# Substitutions in a minibinder against an Asteraceae glutathione transferase

A tryptophan on one of the target's helices, accompanied by nearby tyrosines, gave this site its aromatic character. The target was a glutathione transferase from the Asteraceae, and the binder was a 68-residue minibinder with three helices.

Target sequence: MPNDAYEKAQARFWVKFIAEKCHRAIFKVISSHGEEQAVAEAHEQLQFLENELNVRGNKFFGGDNIGLVDICAGYTVFWAGAAEEAIGTEVVVTKDKFPKIREWCDNCINCQVVKDGLPPRESLVAYYKGWFGKP

Starting binder: SKEEIVEFFKKGFKLAPGMESEEIYESAVKNLKIAAKAAGEEFSEEEIKEFKKELKEIRKEALKKRNQ

A model of the two together, with the target as the first chain:
């Protein structure tokens, strides 16, 4: 069925996009301590993901059930959020700018299976603060 | 694929290393397993041990570059 092959190809594309474009851009903001150009670049990459979520209109990326793309996105935003807190930089994925991404990632993190894999937030903040926290 | 899942997490650690923390590496292992299950994949205990070892090596390489 084209649907299964299409959805698999979409999942591969968006997992790669999250890792190579979104994650990279967000952590460039963190490592630069909030440089304006880095923020603008991160917003640009995240806008592509926001647009895709709006077109799909589902609770999770592929429908009513959590899948790989959702897990990758939730992981990325939770870990990036801890790093943003550790450094005191602006939160990149805000409800104001990216309401669909934020809502989606919060839904993913609130799933018990995802919660079971998340580290204590304080531990993750300390992990990043020791590395990135050189003002 | 299994390789793509591993690369997702390894790339994250390459871009954003941190302090040495067994707790954080264990969380990464849990997330690997969660992602694998969502993709219909399963990692052996040996594959998991190798993944964790690779994360520690990634940090060691990043620390070496940082100290130069």

That tryptophan, Trp79, met the binder's Phe13 and Ile24. The binder's first helix also lay against the target's Tyr75, while the following loop hydrogen-bonded to the target's Tyr127. All structures and binding changes were computed, not measured, and reflect how a structure prediction model rated each interface. Each mutant was compared with its parent, the best design up to that point, and all substitutions were in the binder.

## 1. Positions 11 and 31

With methionine in place of both Lys11 and Asn31, predicted binding was stronger. Position 11 gave up a salt bridge to the target's Glu20. Position 31 lost a hydrogen bond to the target's Gly117 backbone but kept packing against Tyr75 and Gly117 and added Leu118. A nonpolar side chain may have suited that patch, although neither substitution was tested alone. This mutant became the parent.

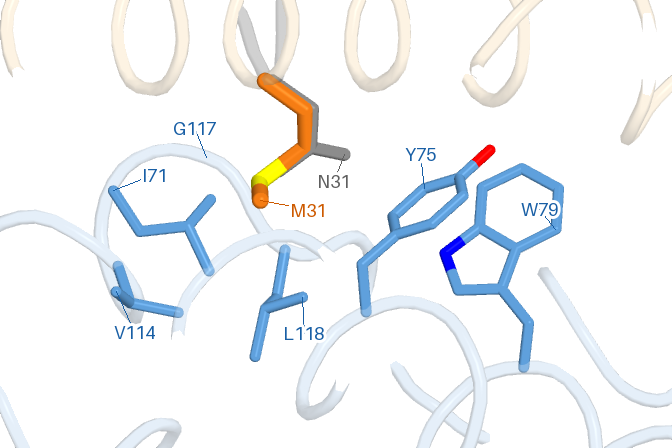
Methionine (new side chain, orange) in place of Asn31 (old, gray), with target residues including Tyr75, Gly117 and Leu118 in blue. Here and below, any dashes link polar atoms that lie close in one sampled model; the discussion ignores those that don't recur across predictions.

## 2. Positions 8 and 23

The mutant with tyrosine in place of Phe8 and leucine in place of Glu23 ranked far worse. Phe8 had packed among the target's Val15, Ile18, Ala19, Cys72 and Tyr75; tyrosine retained only Val15 and Cys72, perhaps because its hydroxyl fitted poorly in these largely nonpolar surroundings. Leucine also forfeited a hydrogen bond to the target's Ser123, so either change could have contributed.

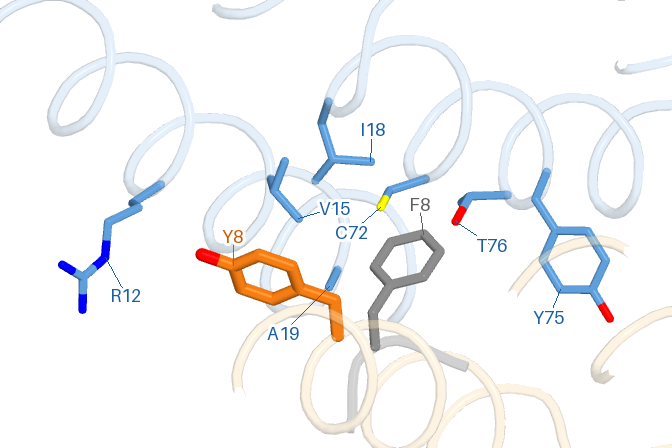
Tyrosine in place of Phe8, with the target's Val15, Ile18, Ala19, Cys72 and Tyr75.

## 3. Positions 21 and 24

Aspartate in place of Ser21, together with leucine in place of Ile24, had a negative predicted effect. Ile24 had contacted the target's Trp79, Pro119, Ser123, Leu124 and Tyr127, whereas leucine missed Trp79 and Ser123. The position of the side-chain branch may therefore have mattered. Aspartate, which lost serine's faint contact with the target's Tyr127, could not be excluded as a cause.

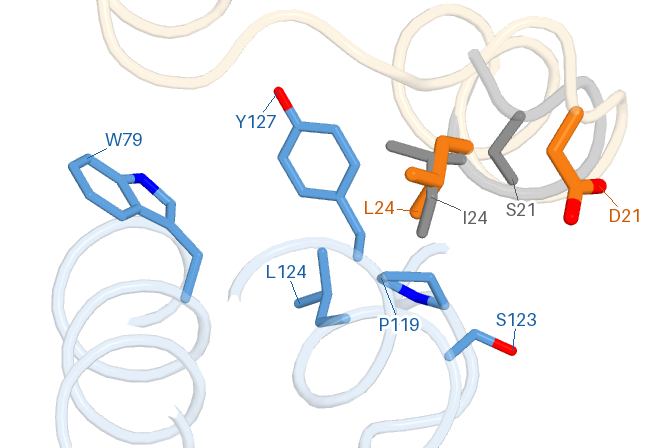
Leucine in place of Ile24 and aspartate in place of Ser21, with the target's Trp79, Pro119, Ser123, Leu124 and Tyr127.

## 4. Position 19

Lysine in place of Met19 left predicted binding essentially unchanged. Contact with the target's Gly130 disappeared, but packing against Tyr127 and the backbone-to-backbone hydrogen bond with it survived. That bond required no particular side chain, which probably explained the tolerance. The parent was retained.

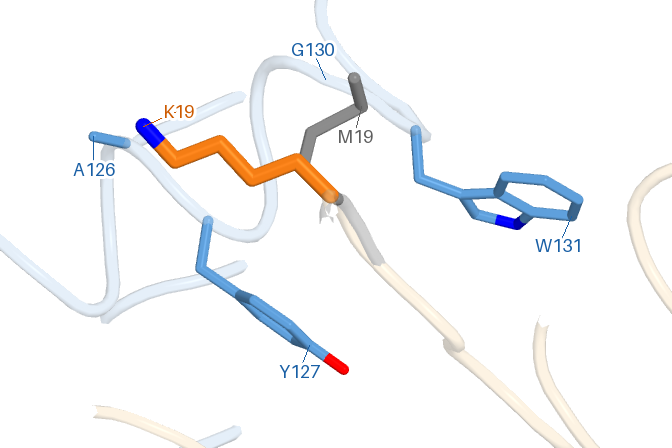
Lysine in place of Met19, with the target's Ala126, Tyr127, Gly130 and Trp131.

## 5. Positions 24 and 35

A mutant carrying tyrosine in place of Ile24 and serine in place of Ala35 was predicted to bind worse. Of isoleucine's target partners, tyrosine kept only Pro119, suggesting that the ring could not occupy the same space. Position 35 only grazed the target's Leu68 and Ile71 before and after, making it the less likely cause.

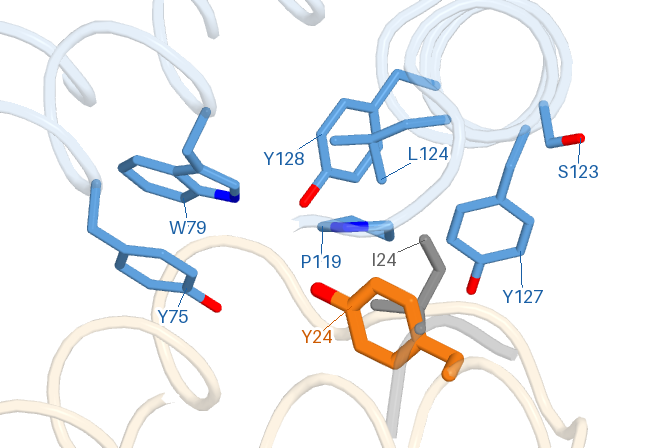
Tyrosine in place of Ile24, with target residues including Trp79, Pro119, Leu124 and Tyr127.

## 6. Positions 5 and 21

Predicted binding was far weaker with serine in place of Ile5 and proline in place of Ser21. Serine largely surrendered isoleucine's hydrophobic contact with the target's Leu68. Proline packed more closely against the target's Tyr127, but its rigid backbone may have strained the binder's loop. These modest contact changes did not account for so large a drop.

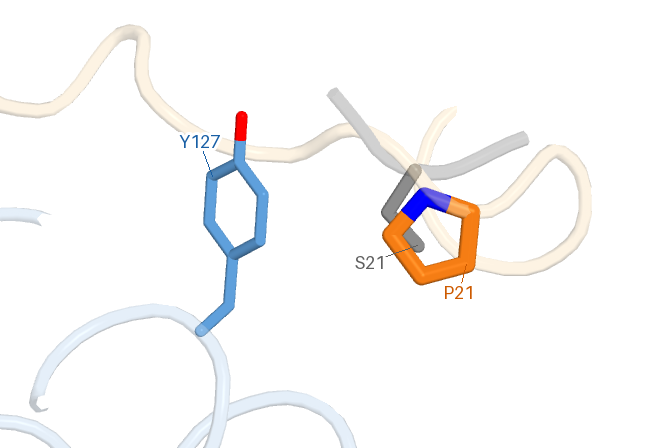
Proline in place of Ser21, beside the target's Tyr127.

## 7. Position 31

With phenylalanine in place of Met31, the mutant ranked about level with the parent. The ring preserved methionine's contacts and additionally reached the target's Ile71, Trp79 and Val114, while the binder's Phe13 lost touch with the target's Tyr127. Either nonpolar side chain apparently sufficed, and methionine was kept.

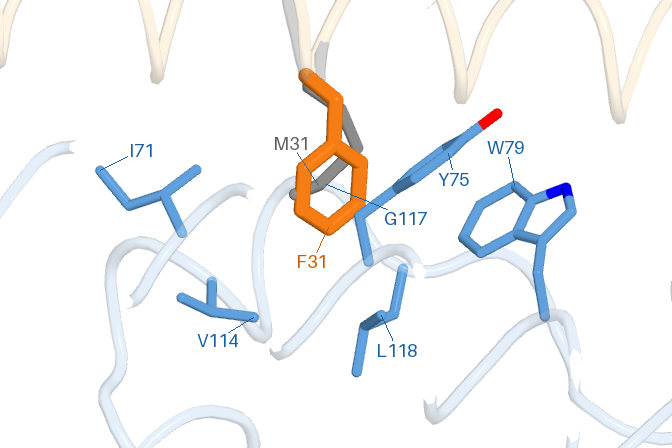
Phenylalanine in place of Met31, with the target's Ile71, Tyr75, Trp79, Val114, Gly117 and Leu118.

## 8. Position 24

The predicted effect of lysine in place of Ile24 was negative. Lysine made no persistent target contact, and the binder's Phe8 and Phe13 lost aromatic partners, as they had in the leucine and tyrosine mutants. A charge was presumably unwelcome here, but taken together these mutants pointed to isoleucine's shape as well as its hydrophobicity.

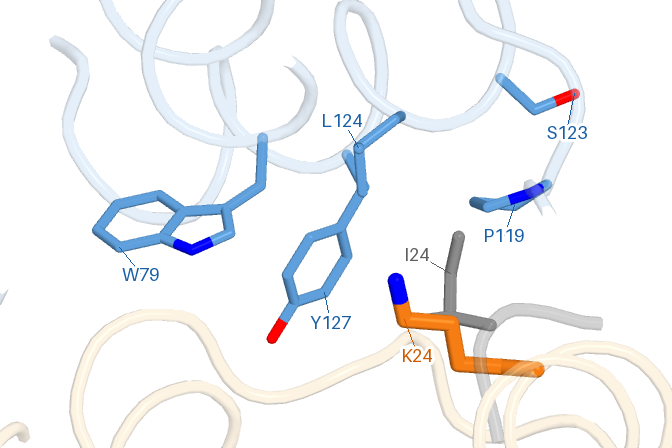
Lysine in place of Ile24, with the target's Trp79, Pro119, Ser123, Leu124 and Tyr127.

## 9. Positions 8 and 16

Tyrosine in place of Phe8, combined with leucine in place of Ala16, gave far weaker predicted binding. Tyrosine again packed less extensively, holding only the target's Val15 and Ala19. Leucine traded the target's Tyr128 for His23 and Trp79, and the binder's Met19 lost its backbone bond to Tyr127, possibly because the added bulk displaced the loop. Tyr8 was common to this mutant and mutant 2, which implicated it without isolating it.

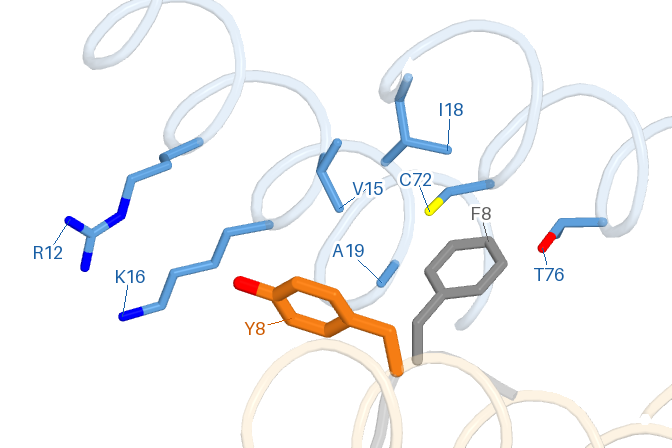
Tyrosine in place of Phe8, with target residues including Val15, Ile18, Ala19 and Cys72.

## 10. Position 17

The mutant with tryptophan in place of Pro17 ranked worse. Proline had rested against the target's Trp131, whereas the larger residue left that partner and merely brushed Tyr127. The binder's Phe8 and Phe13 also lost aromatic contacts, suggesting that the compact proline helped seat both the loop and the preceding helix.

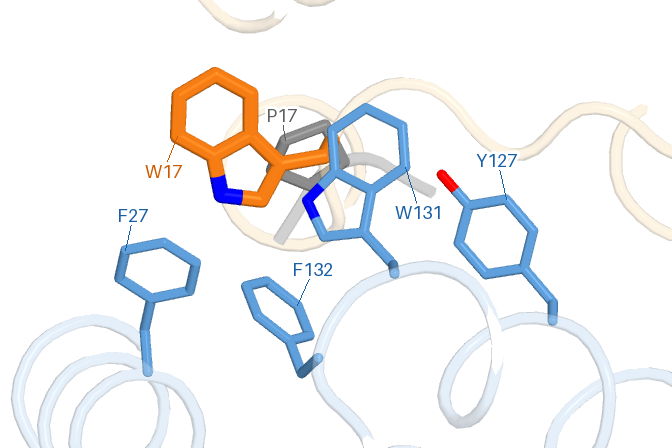
Tryptophan in place of Pro17, with the target's Phe27, Tyr127, Trp131 and Phe132.

## 11. Position 38

Valine in place of Ala38 had a neutral predicted effect. It kept alanine's contact with the target's Gly67 and added Leu68. This edge of the interface seemed to have room for a somewhat larger side chain without rewarding it, and alanine stayed.

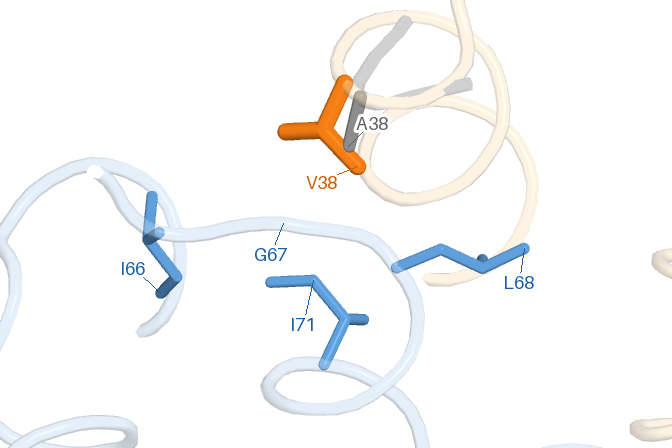
Valine in place of Ala38, with the target's Ile66, Gly67, Leu68 and Ile71.

## 12. Positions 13 and 62

With asparagine in place of Phe13 and isoleucine in place of Ala62, the design was predicted to bind worse. Phe13 had packed against the target's Trp79 and Tyr127; the small, polar asparagine only skimmed Tyr75. Position 62 contacted the target's Trp131 in both designs, so loss of the aromatic ring was the likelier explanation.

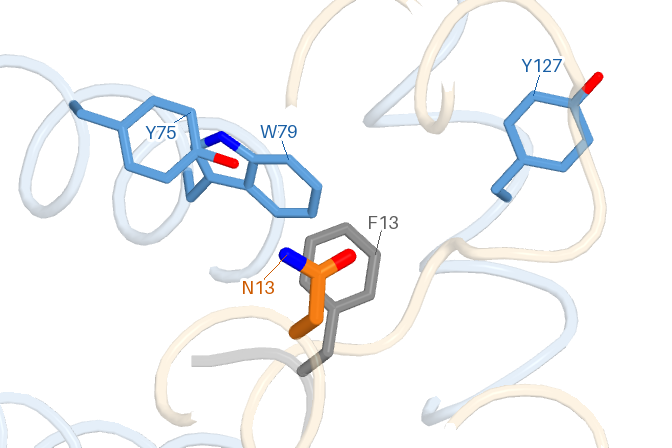
Asparagine in place of Phe13, with the target's Tyr75, Trp79 and Tyr127.

## 13. Position 66

Predicted binding was much the same with asparagine in place of Arg66. Arginine had packed against the target's Trp131 and hydrogen-bonded to its backbone, while asparagine made no lasting contact. Those interactions evidently contributed little, and the parent stood.

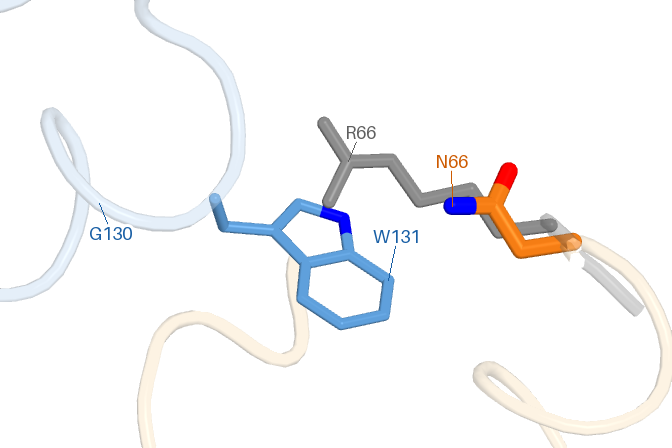
Asparagine in place of Arg66, with the target's Gly130 and Trp131.

## 14. Positions 12 and 19

The mutant with proline in place of Gly12 and lysine in place of Met19 ranked better. Glycine had scarcely reached the target's His23, but proline packed against His23, Tyr75 and Trp79. Lysine kept the backbone bond to the target's Tyr127 and added contact with Ala126. Because lysine alone had been neutral, the gain probably came from proline filling space among the target's rings, though the pair may have cooperated. Both were carried forward.

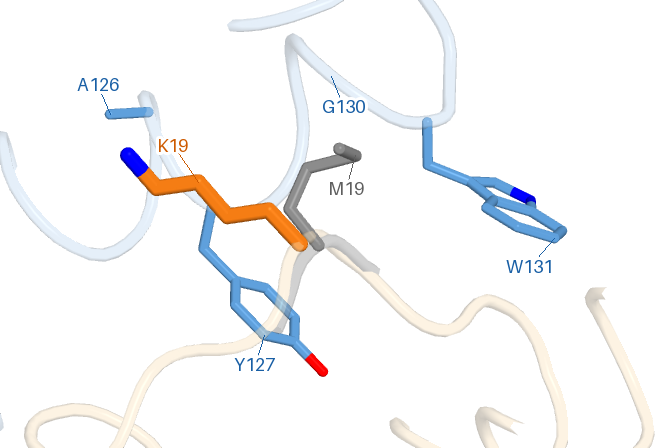
Lysine in place of Met19, with the target's Ala126, Tyr127, Gly130 and Trp131.

## 15. Positions 11 and 12

Tyrosine in place of Met11 and methionine in place of Pro12 together had a negative predicted effect. Tyrosine added the target's Glu20 to the existing Ala19 contact. Met12 exchanged the target's Trp79 for Thr76, and the binder's Phe8 lost the target's Ile18 and Tyr75. A long, flexible chain may have fitted less well than proline, but the two effects were not separated.

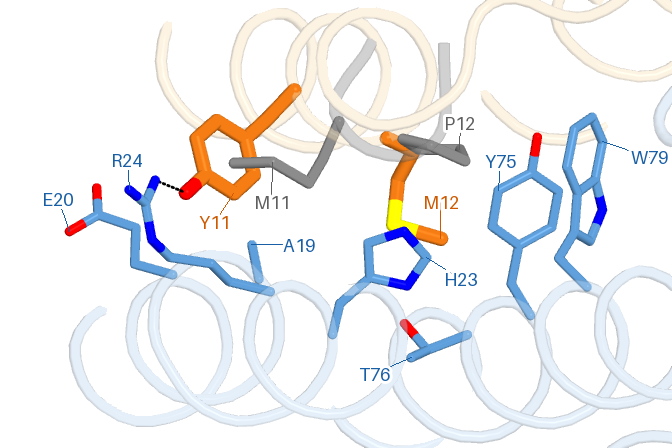
Methionine in place of Pro12 and tyrosine in place of Met11, with target residues including Glu20, His23, Tyr75, Thr76 and Trp79.

## 16. Position 9

With isoleucine in place of Phe9, the mutant was predicted to bind better. Isoleucine lost the target's Cys72 but kept both packing and a backbone hydrogen bond with Tyr75. Elsewhere, the binder's Ile5, Met11 and Ala16 gained contacts with the target's Leu68, Glu20 and Tyr127, respectively, although Phe8 lost some packing. The smaller side chain may have let the helix settle more favorably, and it was retained.

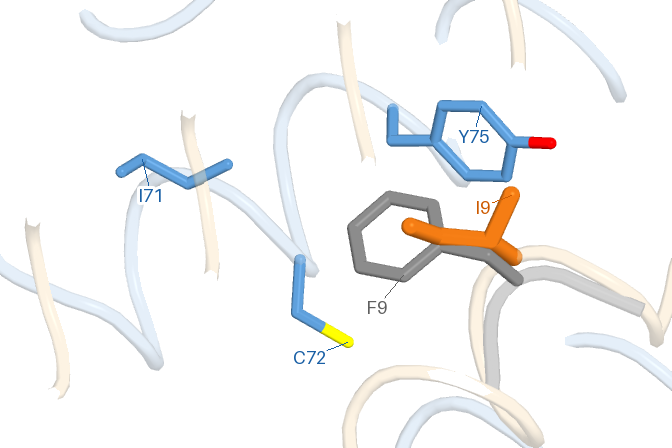
Isoleucine in place of Phe9, with the target's Ile71, Cys72 and Tyr75.

## The final design and the target's preferences

Mutant 16 was the best overall, carrying Ile9, Met11, Pro12, Lys19 and Met31. It ranked far better than the starting binder, and its interface was predicted with confidence.

Final binder: SKEEIVEFIKMPFKLAPGKESEEIYESAVKMLKIAAKAAGEEFSEEEIKEFKKELKEIRKEALKKRNQ

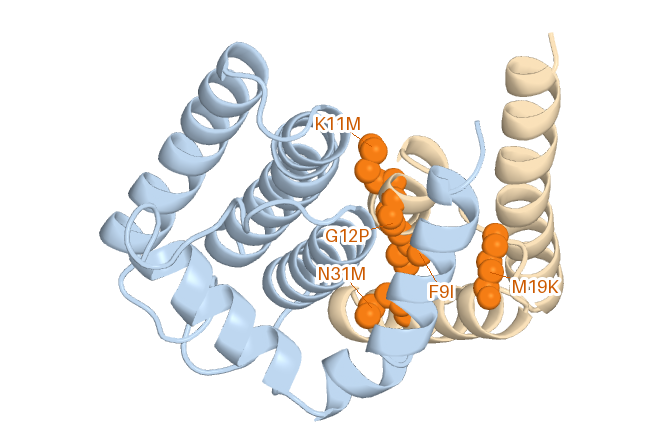
The final complex, with the target in pale blue, the binder in pale orange and side chains differing from the start as orange spheres.

The predictions favored closely fitting nonpolar side chains around the target's Tyr75, Trp79 and Tyr127. On the binder, these were phenylalanine at 8 and 13, isoleucine at 9 and 24, proline at 12, and methionine or phenylalanine at 31. They also favored a compact loop, with Ala16 and Pro17 near the target's Trp131 and backbone hydrogen bonds to Tyr127. Binder positions 19, 38 and 66 tolerated the alternatives tried.

The clearest changes to avoid were lysine at 24 and tryptophan at 17, each predicted to weaken binding on its own. Paired substitutions also argued, less directly, against tyrosine at 8, leucine or tyrosine at 24, small polar residues at 5 and 13, leucine at 16 and proline at 21. Throughout, the predictions appeared to reward fit more than added bulk.